The target is a DUF6455 domain-containing protein from Alphaproteobacteria.

Target sequence: MMTGTTHKLGDTRRHYWLAVGMADISGADLQRALEEGRITHGDWAGMVERCRGCNWADGCDCWMQTQSAGEATVPRACPNAEMFDAVIGSQSDA

Starting minibinder: SRRLSERARFRFLLYISLMSITGISYEDFKELVKAGRIDELSEEQREIYEQLREDFPEELEEFLA

Predicted starting complex, target first:
């Protein structure tokens, strides 16, 4: 255990791929949302940063591996669950 | 196979967009890398660069061209 060191945020590469994977599994079409201006690249970077603060990363990774692709509901333990739900919801209203 | 290339390019663009949050423009990043001045990147910027090299080598090469 490192003493006197604040616990660092999770690895950017790992959490980037976790966030991309969650979008794929939940059906959140990030490319379309960006193209239509419903989210920005800054919003995406914020989502990755928020994911890096997640205490459930190992569980998230394992859970995603048990899901069928497409229409899984984003778990509430995911810090980006509301953002993914909003992206998905805007796809249906269009 | 063309479809997979477009998906990888989109994911590359999503990854490289993280660079802009670190306070460097894509143009400045591109110039530093082409000049071999990796030492002038911040620790976070260098980490992203190294990850791009590992995960998106072809896309990165195209971007720097």
């Amino acid at each position: 255990m490192m003493t006197g060191t604040t616990h660092k945020l999770g690895d950017t590469r790992r959490h980037y791929w976790l966030a991309v994977g969650m979008a794929d599994i939940s059906g959140a079409d990030l490319q379309r949302a960006l193209e239509e201006g419903r989210i920005t690249h800054g919003d995406w970077a914020g989502m990755v940063e928020r994911c890096r603060g997640c205490n459930w990363a190992d569980g998230c990774d394992c859970w995603m591996q048990t899901q069928s692709a497409g229409e899984a509901t984003v778990p509430r333990a995911c810090p980006n669950a509301e953002m993914f739900d909003a992206v998905i919801g805007s796809q249906s209203d269009a | 196979s063309r479809r997979l290339s477009e998906r990888a390019r989109f994911r590359f663009l999503l990854y490289i967009s993280l660079m802009s949050i670190t306070g460097i423009s894509y143009e400045d990043f591109k110039e530093l890398v082409k000049a071999g001045r990796i030492d002038e990147l911040s620790e976070e910027q260098r980490e992203i660069y190294e990850q791009l090299r590992e995960d998106f080598p072809e896309e990165l090469e195209e971007f720097l061209a």

All structures and binding outcomes here are computed predictions, not laboratory measurements.

The first step, R11N/E54K, replaces binder Arg11, which contacts target Tyr16, Trp17, Val20 and Asp24, and binder Glu54, salt-bridged to target Arg13. Is the binder better, worse or equivalent?

Prediction: Worse, with no reliable placement on the target, so the starting design stays. Both edits remove a salt bridge, but their effects cannot be separated.

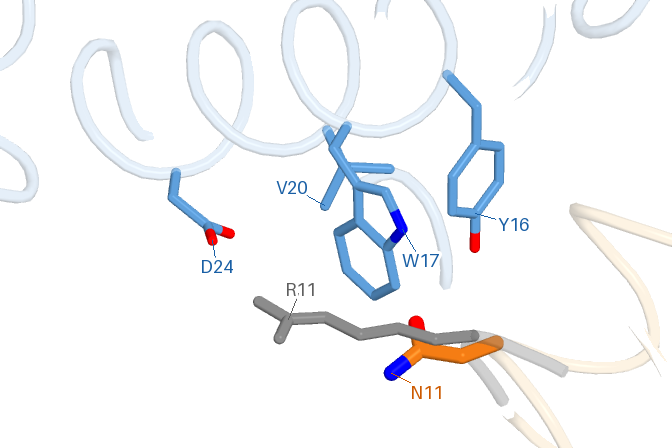
R11N beside target Tyr16, Trp17, Val20 and Asp24, with the old side chain gray, the new one orange and target residues blue. In every panel, a dashed line is a polar contact in that particular model; the text goes by what most predictions agree on, which may be fewer bonds.

In R2P/R11N/Y15A, the same Arg11 edit joins changes to binder Arg2, a loop residue without steady target contact, and Tyr15, which lies against target Arg13 and Tyr16. Is complex formation favored or disfavored?

Prediction: Favored, and all three edits carry forward. Binder Asn11 keeps a backbone hydrogen bond with target Tyr16, which Ala15 also touches. Smaller side chains may let the first helix settle more easily, though no edit earns individual credit.

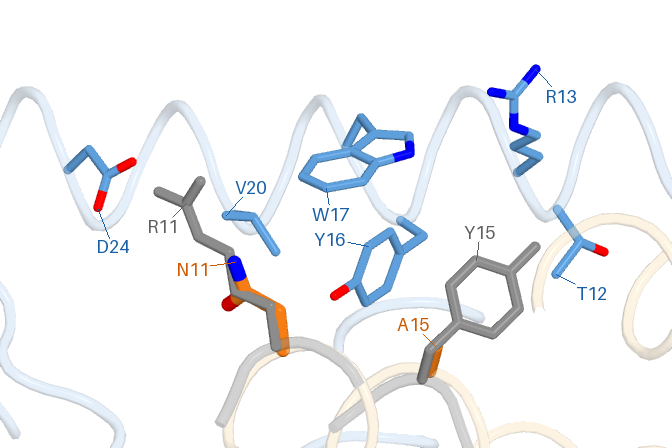
R11N and Y15A near target Arg13, Tyr16 and Trp17.

Binder Ala15 touches target Tyr16, while binder Asp55 pairs with target Arg13 and hydrogen-bonds to Trp17. Will the target be held less tightly after A15E/D55N?

Prediction: Yes, far less tightly than by the best design so far, and no dependable arrangement emerges. Crowding at position 15 or losing the charge at 55 could be responsible.

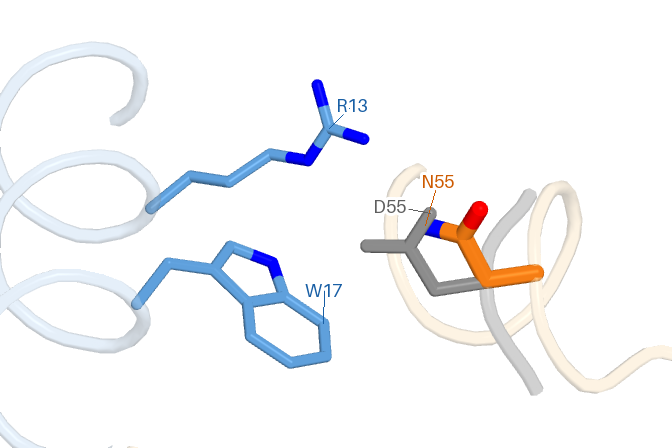
D55N laid onto the earlier design's pose, beside target Arg13 and Trp17.

Binder Glu6 grazes target Gln31, binder Ile21 rests on target Ala45 and Glu49, and binder Arg46 has no lasting target partner. Does binding drop with E6I/I21Q/R46P?

Prediction: Yes, steeply, leaving the complex uncertain. Proline may disrupt the third helix, and glutamine may suit the alanine surface less than isoleucine does.

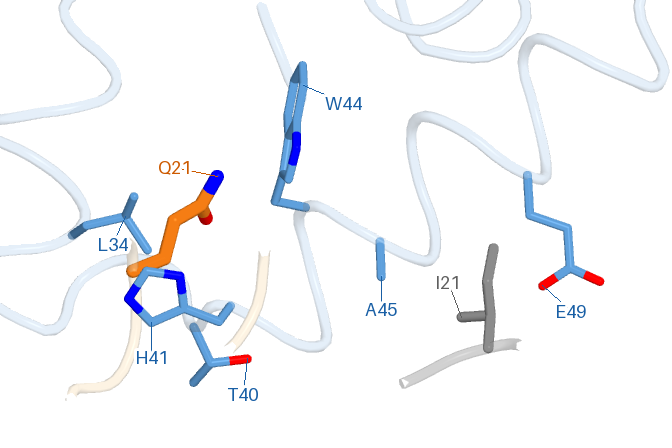
I21Q with target residues including Ala45 and Glu49.

Binder Leu14, in the first helix, nestles against target Tyr16 and Trp44 and shares a backbone hydrogen bond with the latter. What would you expect L14F to do to binding?

Prediction: Probably weaken it greatly. No convincing fit is found, which suggests that the rigid ring cannot occupy leucine's space.

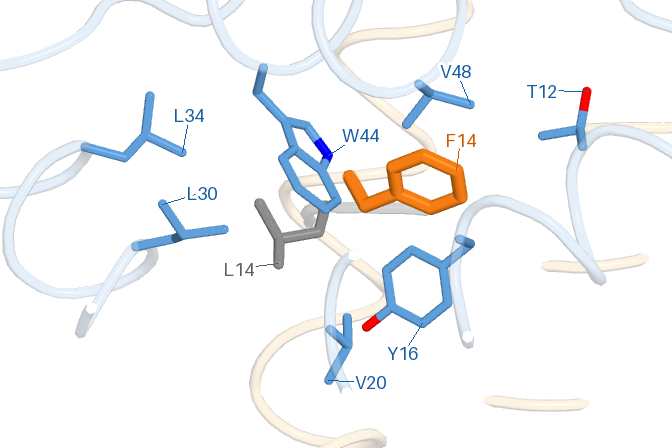
L14F among target Tyr16, Leu30, Leu34 and Trp44.

L13F/A15Q/F56L alters binder Leu13, which brushes target His41, Ala15, next to target Tyr16, and the loop residue Phe56, against target Trp17. Is this binder better, worse or equivalent?

Prediction: Far worse, with its position unresolved. Extra bulk on the first helix or loss of the aromatic pairing with target Trp17 might explain it.

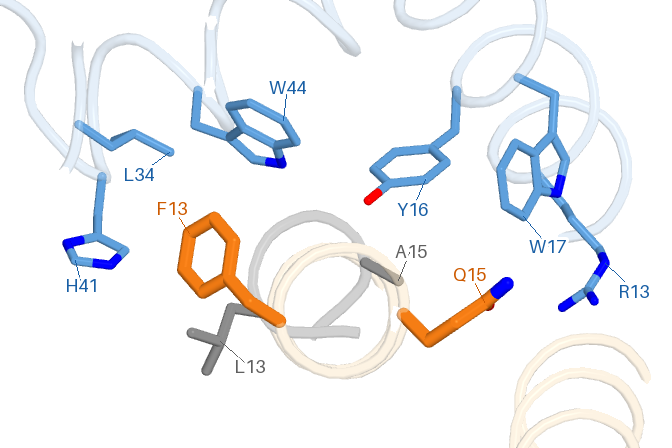
L13F and A15Q near target Tyr16 and His41.

Binder Met19 lies in the first helix and makes no persistent contact with the target. Does M19L favor or disfavor complex formation?

Prediction: It strongly favors it, and the edit is kept. Leu19 also lacks steady target contact, while binder Glu47 leaves target Leu9 to hydrogen-bond with Thr12, near the like-charged Asp11. These contacts do not readily explain the gain; leucine may stabilize the binder's own fold.

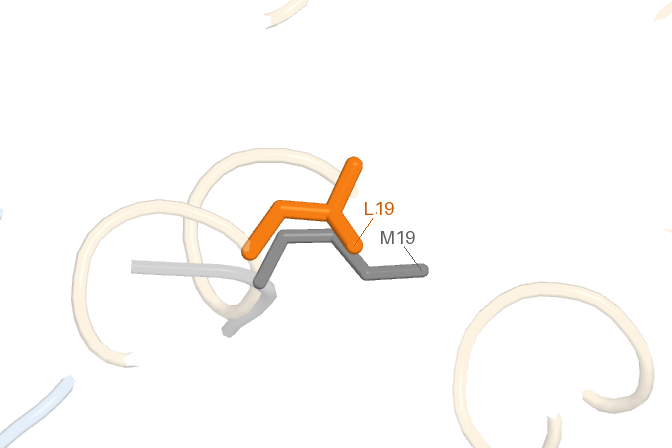
M19L, with no target residue close enough to draw.

Binder Leu14 meets target Tyr16 and Trp44, and binder Gln51, in the third helix, meets target Arg13 and Tyr16. Will L14H/Q51A loosen the hold on the target?

Prediction: Yes, greatly, and the new contacts cannot be assigned. Polar histidine may suit the aromatic surroundings poorly, while alanine offers less surface.

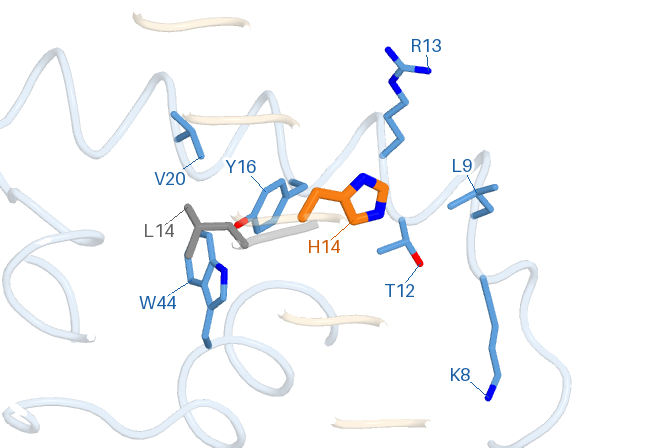
L14H near target Tyr16, Val20 and Trp44.

Binder Glu47 hydrogen-bonds to the side chain and backbone of target Thr12 but sits near the negative Asp11. Judge E47W: does binding drop?

Prediction: Yes, it drops. Trp47 leans on target Leu9 instead. The lost hydrogen bonds seem to outweigh any relief from charge repulsion.

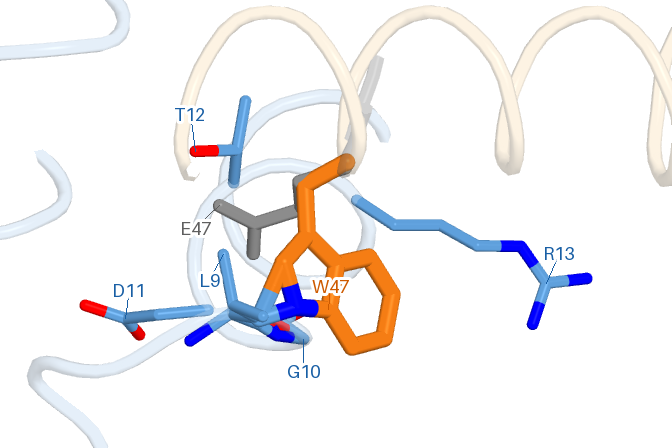
E47W beside target Leu9, Asp11 and Thr12.

Binder Ala15 adjoins target Tyr16, and binder Asp55 bonds with target Arg13 and Trp17. What, if anything, should A15F/D55E do to binding strength?

Prediction: Probably reduce it sharply; no clear binding mode appears. Phenylalanine may crowd the interface, and glutamate, despite keeping the charge, may be too long for aspartate's bonds.

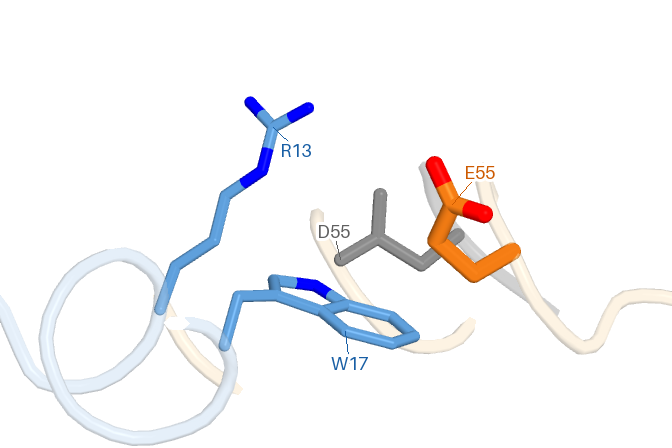
D55E beside target Arg13 and Trp17.

Binder Ser17 touches target His41, while binder Gln51 and Phe56 together cover target Arg13, Tyr16 and Trp17. Evaluate S17T/Q51D/F56V: better, worse or equivalent?

Prediction: Far worse, without a trustworthy structure of the complex. Shortening residues 51 and 56 may uncover the target's aromatic patch, and branched threonine may fit the helix poorly.

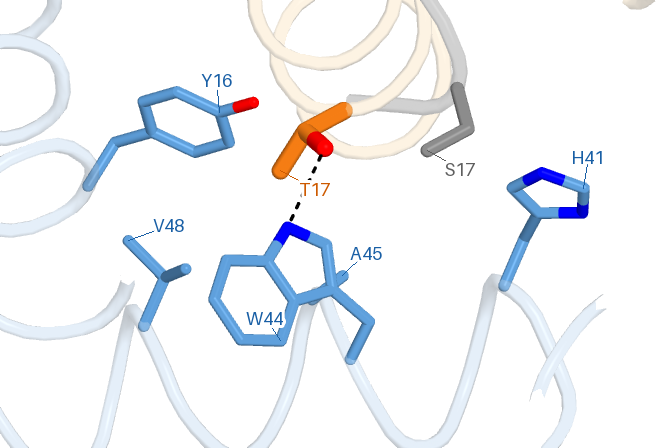
S17T near target His41, Trp44 and Ala45.

Binder Glu6 and Leu13 skim target Gln31 and His41 respectively, and binder Ala15 meets target Tyr16. Is association favored or disfavored by E6S/L13S/A15Y?

Prediction: Strongly disfavored. Ser6 loses contact, Ser13 still skims target His41, and Tyr15 reaches target Arg13 and Tyr16. Binder Gln51 gains a hydrogen bond to target Arg13 but leaves Tyr16, and binder Glu47 loses a bond to target Thr12. Tyrosine may displace the third helix, or the serines may destabilize the first.

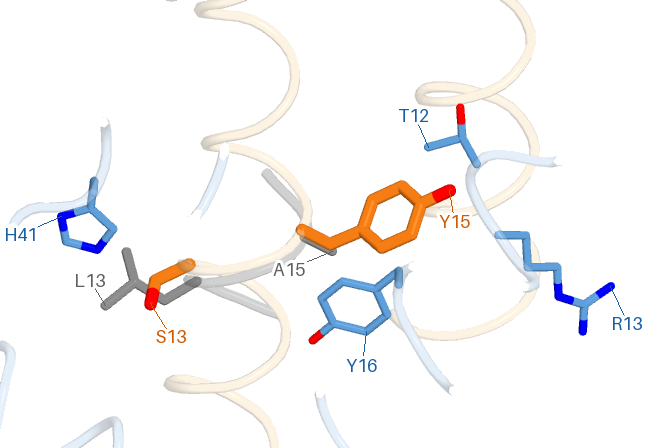
A15Y and L13S near target Arg13, Tyr16 and His41.

E6D/F10L/I21Y changes binder Glu6, at the edge of target Gln31, Phe10, spread over target Leu30, Gln31 and Leu34, and Ile21, on target Ala45. Will the target be bound less tightly?

Prediction: Yes, much less tightly. Asp6 stays marginal and Tyr21 adds a hydrogen bond to target Glu49, but Leu10 reaches neither target leucine. That lost hydrophobic contact is a plausible cause.

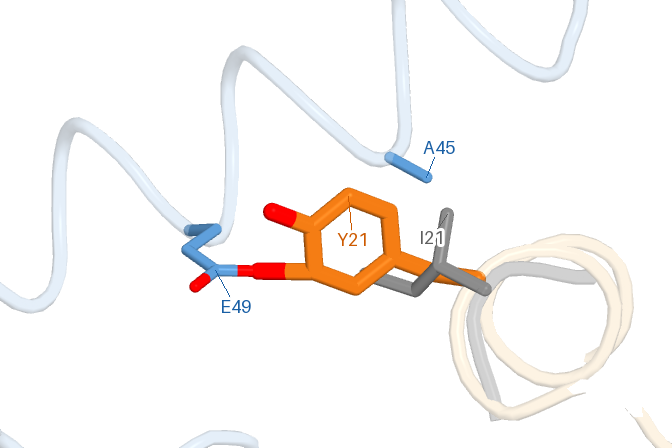
I21Y beside target Ala45 and Glu49.

Binder Leu14 sits against target Tyr16 and Trp44, and binder Glu47 bonds to target Thr12. Does binding fall with L14M/E47Y?

Prediction: Yes, sharply. Met14 keeps target Trp44 but trades Tyr16 for Leu30 and Leu34, while binder Tyr47 touches target Thr12 without hydrogen bonds. Either loss could matter.

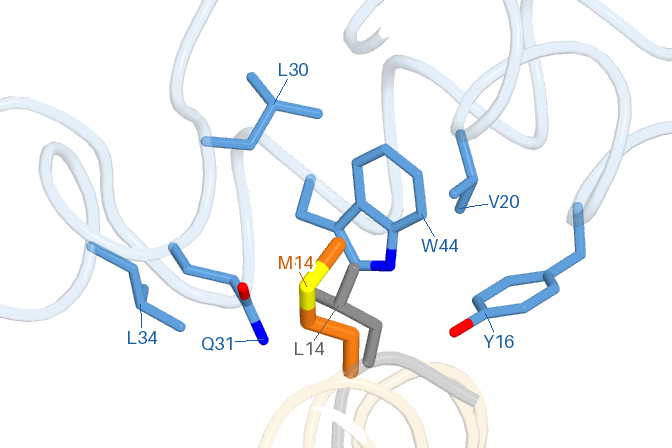
L14M among target Tyr16, Leu30, Leu34 and Trp44.

Binder Phe12 lightly contacts target Tyr16, which binder Leu14 and Gln51 also touch, along with target Trp44 and Arg13 respectively. How would you expect F12L/L14I/Q51R to affect binding?

Prediction: Probably weaken it severely, with no settled docking geometry. Isoleucine branches nearer the backbone than leucine and may fit badly, and arginine may repel target Arg13.

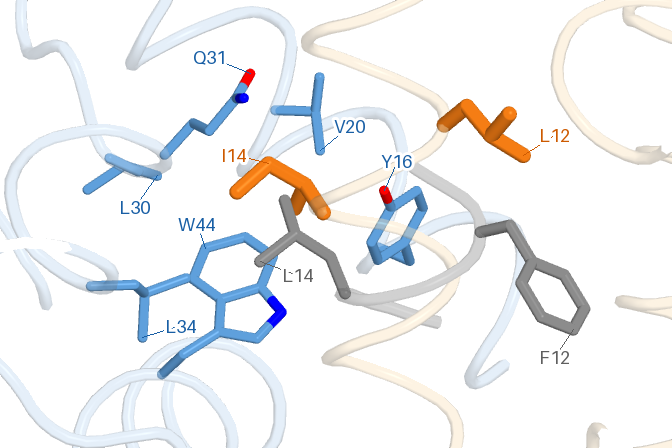
L14I and F12L near target Tyr16, Val20 and Trp44.

Binder Arg7, in the first helix, forms a salt bridge with target Asp24. Does R7N give a better, worse or equivalent binder?

Prediction: A worse one. Asn7 hydrogen-bonds to target Gln31 and binder Leu4 picks up target Val20, Asp24 and Leu30, but binder Phe56 leaves target Tyr16. The gains apparently fail to replace that contact and the salt bridge.

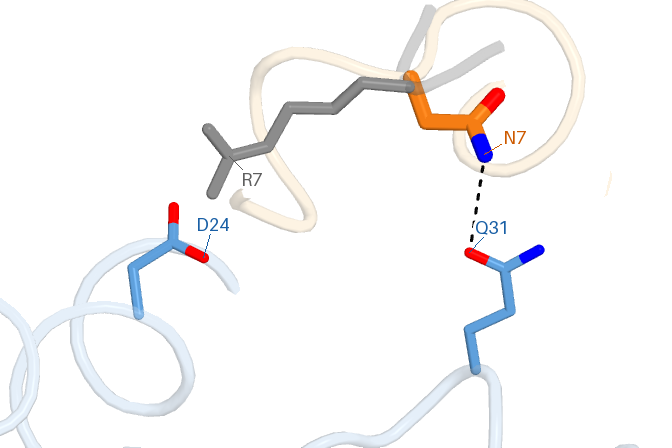
R7N with target Asp24 and Gln31.

Binder Gln51 lies against target Arg13 and Tyr16, and binder Glu54 also touches that arginine. Is complex formation favored or disfavored by Q51L/E54K?

Prediction: Strongly favored, and both edits are kept. Both positions retain their partners, and binder Glu47 gains a salt bridge to target Arg52. Leucine may better suit the tyrosine ring and the arginine's hydrocarbon stem, offsetting the like charge that Lys54 brings near target Arg13. This step isolates neither edit.

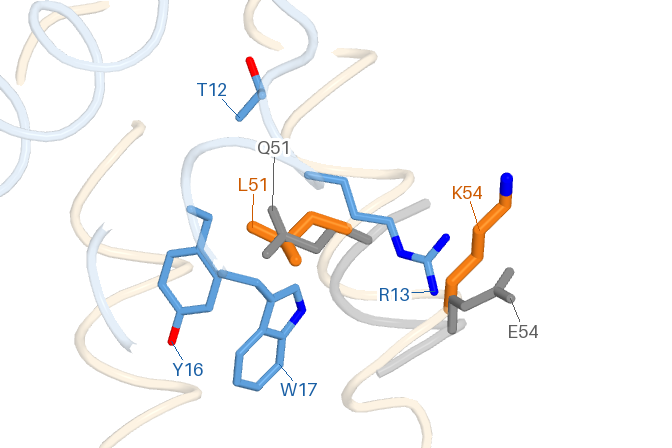
Q51L and E54K near target Arg13, Tyr16 and Trp17.

The best design overall, predicted to bind far better than the start, carries R2P/R11N/Y15A/M19L/Q51L/E54K: SPRLSERARFNFLLAISLLSITGISYEDFKELVKAGRIDELSEEQREIYELLRKDFPEELEEFLA

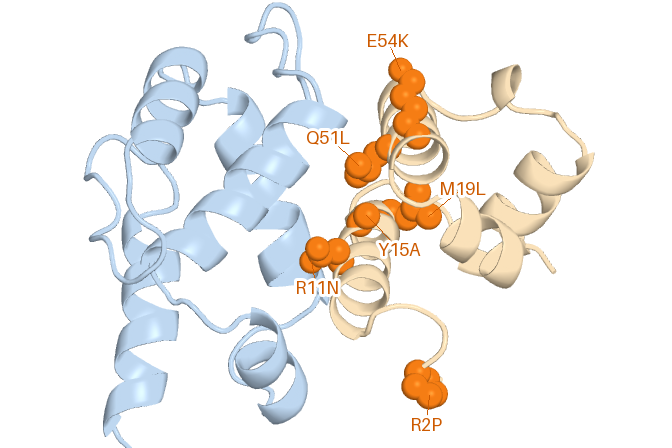
The final complex, with the target pale blue, the binder pale orange and side chains changed from the start as orange spheres.

What does this target want from a binder?

On the binder's first helix, the predictions favor aromatic Phe10 over target Leu30 and Leu34, Leu14 against target Tyr16 and Trp44, and compact Asn11 and Ala15 beside that tyrosine. Hydrophobic binder Leu18 and Ile21 cover the area around target Ala45, and leucine beats methionine at 19 without steady target contact.

Further along, they favor binder Glu47 bonding to target Thr12 and Arg52, nonpolar Leu51 (tested only with Lys54) against target Arg13 and Tyr16, acidic Asp55 linking target Arg13 and Trp17, and aromatic Phe56 on target Tyr16 and Trp17.

Single edits argue against phenylalanine at binder position 14, tryptophan at 47 and asparagine at 7. Combined edits suggest, less certainly, avoiding other replacements of Leu14, larger residues at 15, smaller ones at 10 or 56, charge at 51, changes to Asp55 and proline within the third helix.